Editing a minibinder against a HEPN domain-containing protein

The target is a HEPN domain-containing protein from unclassified Euryarchaeota.

Target sequence: MARRKSSLAASEEWFRKARRNLRVANANLDAGFVDVAAFYAQQAAEFALKALQIHRTGQFGRIHDLTRLSRELSAPPRILKLAALVTPAYVAARYPDAGGKITRRLAESMMEAARRIVRWVRRQMV

Starting binder sequence: MSVPRMLLEDSYKKYADLVKDYGKDDPFVQPFKALVEGQVDSYAKRSPEVADLIEEIRELLAQ

Predicted starting complex, target first:
């Protein structure tokens, strides 16, 4: 009972962090900081998936691999694809020897992917 | 609160949280440090009303 209550409180805290990161992402996008917005989109998805991990198992890891997290949570293929979208494109765009720059359109796609992941997680936690 | 101040305060807190959670040398934290430096530099050119906050952020990033 006490462990379950502690896990639920921690899970809720991580989910609230996920929603806050989406709000901050949107504010940065509106101000023209598209790469900052993309970073917050990845963070929102990660925090939501970790909230679900804590909800189901009472524990969490410190990994940034959203595809691995999503598989461990038995996410459907649509969610796995969204997790992949949020992670690799951001890293490639931030490191120039990976060849890319984050465009506004890409950041918007990453933010929408993060919103869908957050909504899916909320439904798993009801 | 102005938009520049709001965004810089968000970046300040996020960087501090990332350092606390992962350490300043974490390969995920270092790219965000670079993003904040770019944001700070952008606002330093055009938003004198946040000069005090920019100084605080630069001090944090230098730690």
């Amino acid at each position: 009972m006490a462990r379950r209550k502690s896990s639920l409180a921690a899970s809720e805290e991580w989910f609230r962090k996920a929603r806050r990161n989406l709000r901050v992402a949107n504010a940065n996008l509106d101000a023209g900081f598209v790469d900052v917005a993309a970073f917050y989109a990845q963070q929102a998805a990660e925090f939501a998936l970790k909230a679900l991990q804590i909800h189901r198992t009472g524990q969490f890891g410190r990994i940034h691999d959203l595809t691995r997290l999503s598989r461990e949570l038995s996410a459907p293929p649509r969610i796995l694809k969204l997790a992949a979208l949020v992670t690799p494109a951001y890293v490639a765009a931030r490191y120039p020897d990976a060849g890319g720059k984050i465009t506004r359109r890409l950041a918007e796609s990453m933010m929408e992917a993060a919103r869908r992941i957050v909504r899916w997680v909320r439904r798993q936690m009801v | 609160m102005s938009v520049p101040r709001m965004l810089l305060e968000d970046s300040y807190k996020k960087y501090a949280d990332l350092v606390k959670d992962y350490g300043k040398d974490d390969p995920f934290v270092q790219p965000f440090k670079a993003l904040v430096e770019g944001q700070v530099d952008s606002y330093a050119k055009r938003s004198p009303e946040v000069a005090d906050l920019i100084e605080e952020i630069r001090e944090l990033l230098a730690q």

Every structure and every change in binding described here is a computed prediction, not a measurement.

Does changing phenylalanine 32 to leucine and leucine 35 to glycine, both in the binder's second helix, help or harm predicted binding? It harms it greatly. Leu32 keeps the target's Tyr40 but lets go of Phe39, while Gly35 gives up the target's Asp35 and Val36, and the binder shifts. Lost hydrophobic bulk is a plausible cause, though neither edit is isolated. The starting design remains the parent, the best so far, on which each trial builds.

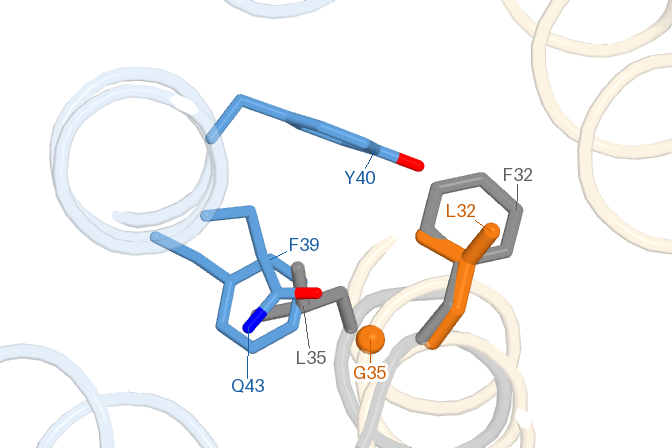
Phenylalanine 32 to leucine and leucine 35 to glycine near target Phe39, Tyr40 and Gln43, with the old binder laid onto the new pose (old side chains gray, new orange, target blue). Dashes in these pictures mark polar contacts in a single prediction; only those that persist from model to model count as bonds in the text.

Does glutamine 39 to methionine, further along that helix, enhance predicted affinity? No, it sharply diminishes it. The binder's Gln39 hydrogen-bonds to the target's Asn28 and rests against Phe33, whereas the variant has no reliable placement. Methionine is similar in length but lacks the amide, which suggests that the hydrogen bond matters.

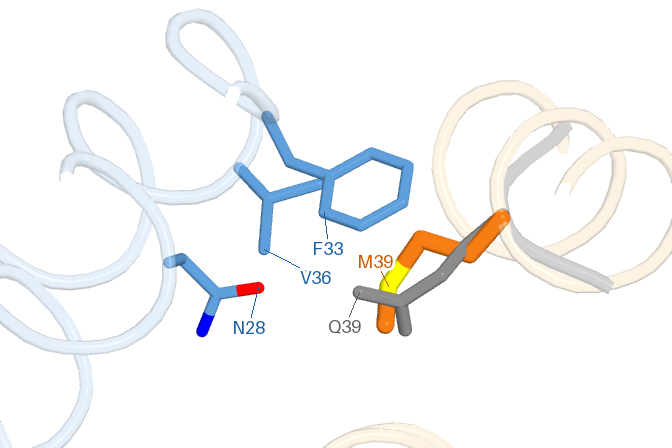
Glutamine 39 to methionine, with target Asn28, Phe33 and Val36.

Would glutamine 39 to tryptophan leave the binder holding on any differently? Yes, it is predicted to bind far more weakly, again without a convincing arrangement. A large ring might seem a good partner for the target's Phe33, but it probably cannot reproduce the amide's fit with Asn28.

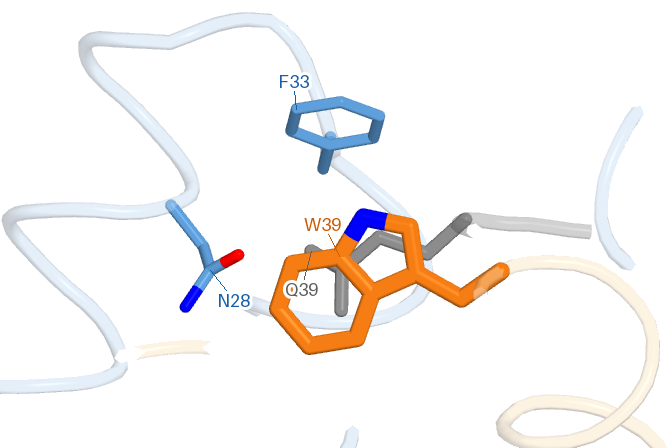
Glutamine 39 to tryptophan, with target Asn28 and Phe33.

Should we expect phenylalanine 28 to tyrosine, early in the binder's second helix, to boost binding? Yes, a boost is likely. Phe28 lies against the target's Phe39, Gln42, Gln43 and His64. Tyr28 keeps His64, hydrogen-bonds to Gln43 and Glu46, and meets Tyr90 through both packing and a backbone hydrogen bond. The added hydroxyl appears to suit this partly polar patch, and the variant becomes the parent.

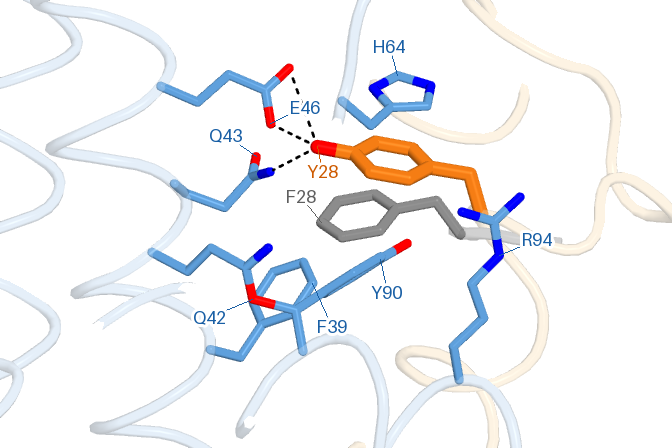
Phenylalanine 28 to tyrosine, with target Gln43, Glu46, His64 and Tyr90.

After proline 31 to aspartate and leucine 35 to asparagine, a turn apart in the second helix, is the binder predicted to attach better? No, much less well. Asp31 replaces proline's packing on the target's Arg94 with a salt bridge, and hydrogen-bonds to His64 and Tyr90. Asn35 leaves the target's Asp35 and Val36 for Tyr90 and Arg94. The binder shifts, bringing its Lys14 near the target's like-charged Arg20. The new polar bonds apparently cannot make up for the disturbed fit.

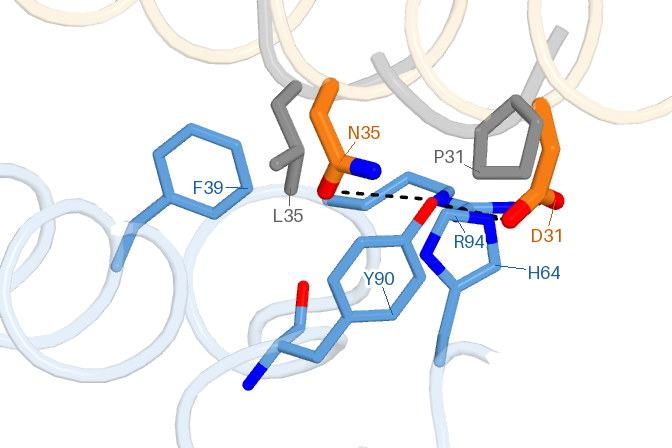
Proline 31 to aspartate and leucine 35 to asparagine near target Phe39, His64, Tyr90 and Arg94, with the old binder laid onto the new pose.

Does proline 31 to glutamate, on its own, help or harm predicted binding? Neither, really. Glu31 lies against the target's Phe39 in place of Arg94, and the binder's Tyr28 loses its bonds to the target's Glu46 and Tyr90. An acid is thus tolerated here, which casts suspicion on the loss of binder Leu35 in the previous trial. The parent keeps its proline.

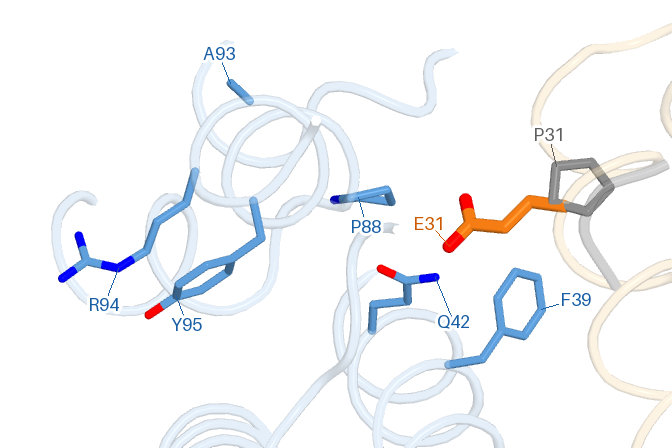
Proline 31 to glutamate, with target Phe39, Gln42 and Arg94.

Does glutamine 39 to leucine raise predicted affinity above the parent's? No, it falls steeply, and no dependable complex emerges. Leucine could in principle pack against the target's Phe33, but it cannot hydrogen-bond to Asn28. Since even this compact replacement fares badly, excess size alone seems an unlikely explanation at this position.

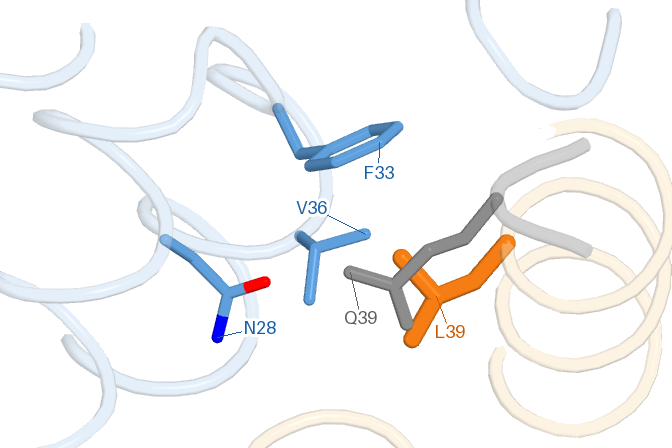
Glutamine 39 to leucine, with target Asn28, Phe33 and Val36.

Would proline 27 to tyrosine with glutamine 39 to phenylalanine, both in the second helix, alter binding? Yes, the prediction is far weaker, and the binder's position is uncertain. Its Pro27 only grazes the target's Tyr90 and Arg94. Losing the glutamine's bond to the target's Asn28 could account for the result, so we learn little about Tyr27.

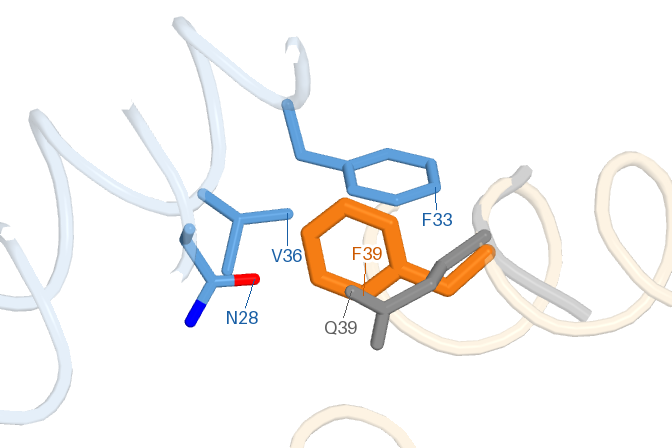
Glutamine 39 to phenylalanine near target Asn28, Phe33 and Val36, with the variant laid onto the parent's pose.

Should we expect a boost from aspartate 10 to threonine, in the binder's first helix, together with tyrosine 28 to asparagine? No, expect little change. Thr10 still touches the target's Val24 but loses a backbone hydrogen bond with Tyr40. Asn28 gives up the tyrosine's bonds and merely brushes the target's Phe39 and His64. The contacts do not explain why this costs so little. Neither edit is kept.

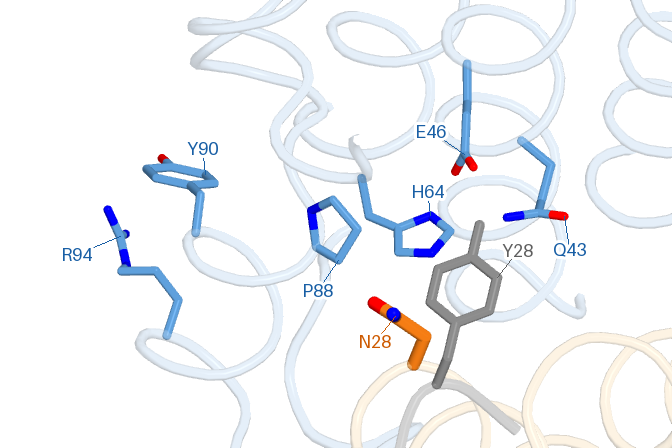
Tyrosine 28 to asparagine, with target Gln43, Glu46, His64 and Tyr90.

With leucine 7 to phenylalanine, in the first helix, and tyrosine 28 to phenylalanine, does the modelled binder attach better? No, far less well, and it finds no clear seat. The binder's Leu7 fits against the target's Ala27, Asn28 and Phe33, where a ring may be too bulky. The starting design docks with Phe28, so Phe7 is the stronger suspect, although losing the tyrosine's hydroxyl probably costs something too.

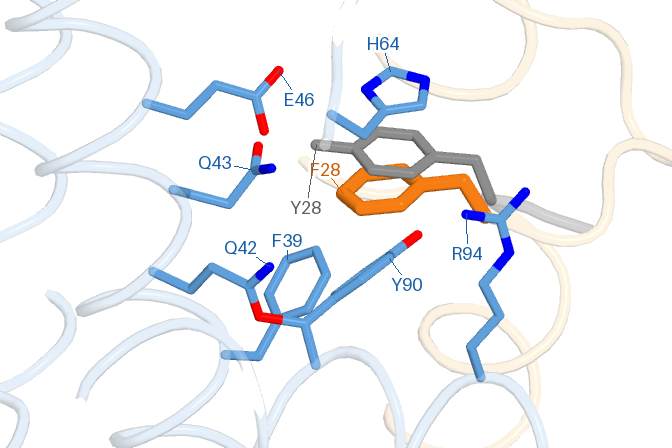
Tyrosine 28 to phenylalanine near target Gln43, Glu46, His64 and Tyr90, with the variant laid onto the parent's pose.

Do tyrosine 28 to arginine and phenylalanine 32 to tryptophan help or harm predicted binding? They harm it badly, leaving no trustworthy structure to inspect. Arginine brings a positive charge toward the target's His64 and Arg94, and tryptophan may crowd the spot where phenylalanine meets the target's Phe39 and Tyr40. Either could be responsible.

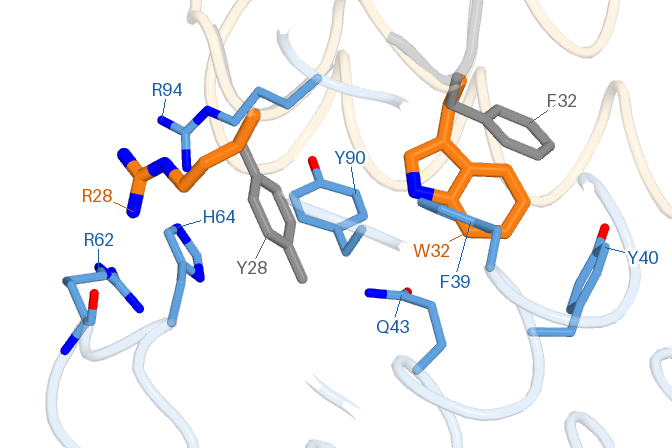
Tyrosine 28 to arginine and phenylalanine 32 to tryptophan near target Phe39, Tyr40, His64 and Arg94, with the variant laid onto the parent's pose.

Does serine 11 to lysine, in the first helix, combined with tyrosine 28 to leucine, enhance predicted affinity? No, it is greatly diminished, and the complex is poorly defined. The binder's Ser11 scarcely reaches the target's Tyr40, but a long, charged lysine may not fit there. Leucine, for its part, has no polar group for the target's Gln43 and Glu46. We cannot separate the effects.

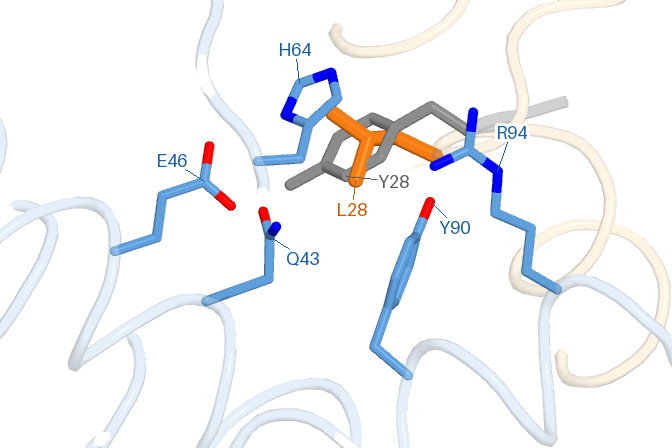
Tyrosine 28 to leucine near target Gln43, Glu46, His64 and Tyr90, with the variant laid onto the parent's pose.

Would tyrosine 28 to asparagine, by itself, make any difference to predicted binding? No, essentially none. Asn28 loses the target's Gln43, Glu46 and His64 but hydrogen-bonds with Tyr90. Neither the ring nor its particular bonds seem essential, since a small, neutral polar residue serves about as well. The parent retains tyrosine.

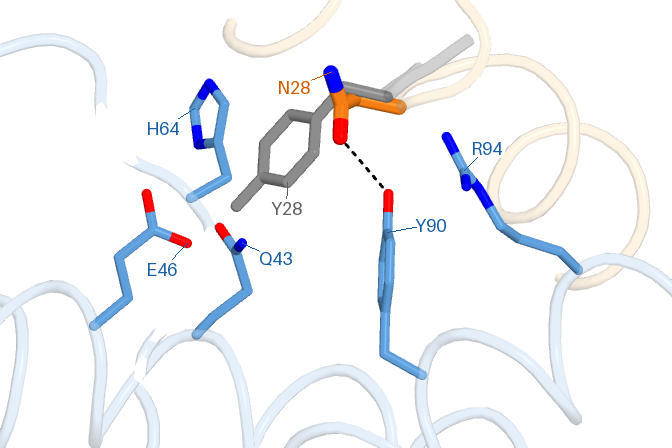
Tyrosine 28 to asparagine, with target Gln43, Glu46, His64 and Tyr90.

Should we expect stronger binding from tyrosine 22 to serine, late in the first helix, plus phenylalanine 32 to isoleucine? No, expect a large decline. Ser22 hardly reaches the target's His64, on which the tyrosine rests, and Ile32 keeps Phe39 but loses Tyr40. The binder's Leu7 also parts from the target's Phe33. Removing both rings plausibly loosens the packing, though their shares are unknown.

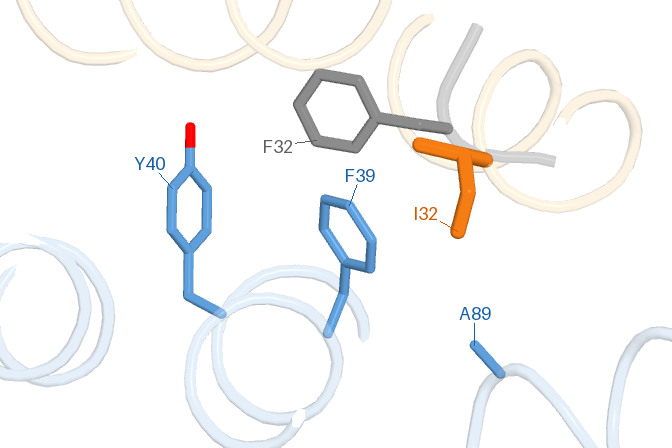
Phenylalanine 32 to isoleucine, with target Phe39, Tyr40 and Ala89.

After proline 31 to leucine and arginine 46 to leucine, both in the second helix, is the binder predicted to attach better? Yes, it is. Leu31 packs against the target's Phe39 instead of Arg94, while Leu46 has no consistent contact where arginine skimmed the target's Ala31 and Phe33. The binder's Tyr22 gains hydrogen bonds to the target's Glu46 and Lys50 as Tyr28 loses its own to Gln43 and Glu46. Leucine suits both a helix and an aromatic neighbour, but neither edit can take sole credit. Both pass into the new parent.

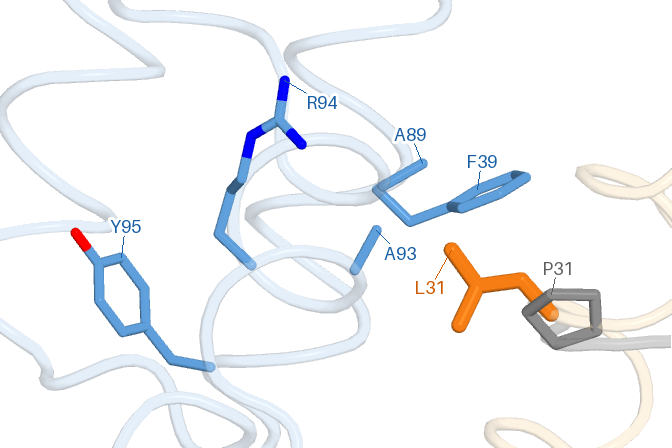
Proline 31 to leucine, with target Phe39, Ala93 and Arg94.

Do lysine 14 to glutamine, in the first helix, and leucine 31 to lysine help or harm predicted binding? Neither, to speak of. Gln14 keeps the lysine's contacts with the target's Asn21 and Tyr40 and trades a hydrogen bond with Gln43 for one with Arg20. Lys31 still lies on the target's Phe39, presumably using its hydrocarbon stem. These look like even exchanges, and the parent stands.

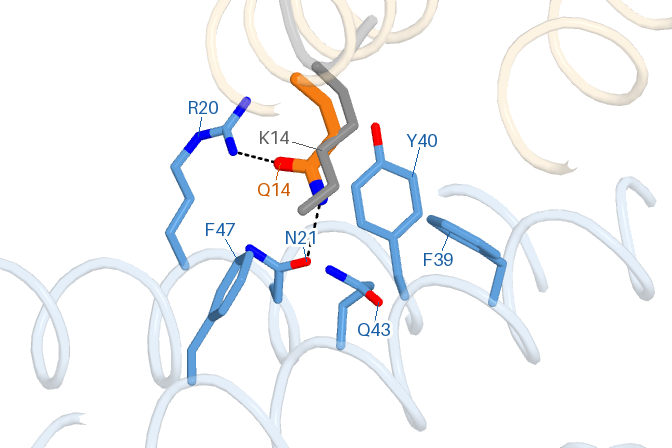
Lysine 14 to glutamine, with target Arg20, Asn21, Tyr40 and Gln43.

The best design overall carries phenylalanine 28 to tyrosine, proline 31 to leucine and arginine 46 to leucine. It is predicted to bind far better than the starting design, with a confidently modelled interface.

Final binder sequence: MSVPRMLLEDSYKKYADLVKDYGKDDPYVQLFKALVEGQVDSYAKLSPEVADLIEEIRELLAQ

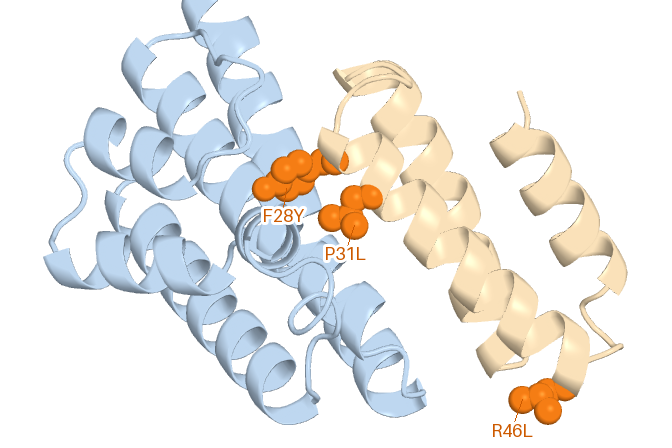
The whole final complex, with the target pale blue, the binder pale orange and the side chains that differ from the start as orange spheres.

What, then, does this target want? The predictions most clearly favor glutamine at binder position 39, bonding to the target's Asn28 beside Phe33, and they disfavor every hydrophobic replacement tried. They also favor keeping the binder's Leu7 against the target's Ala27, Asn28 and Phe33, Phe32 against Phe39 and Tyr40, Leu35 against Asp35, Val36 and Phe39, and Tyr22 by Glu46, Lys50 and His64. The evidence for these comes from paired edits, but it argues against enlarging binder residues 7 or 32, shrinking 22, 32 or 35, or making 35 polar.

At binder position 28, the predictions favor a neutral side chain able to hydrogen-bond, such as tyrosine or asparagine. Position 31 accepts varied side chains lying along the target's Phe39, with leucine there and at binder position 46 the best combination seen. Binder position 14 appears content with a long polar residue reaching the target's Asn21. Extra salt bridges and hydrogen bonds are not favored when they come at the expense of the hydrophobic fit.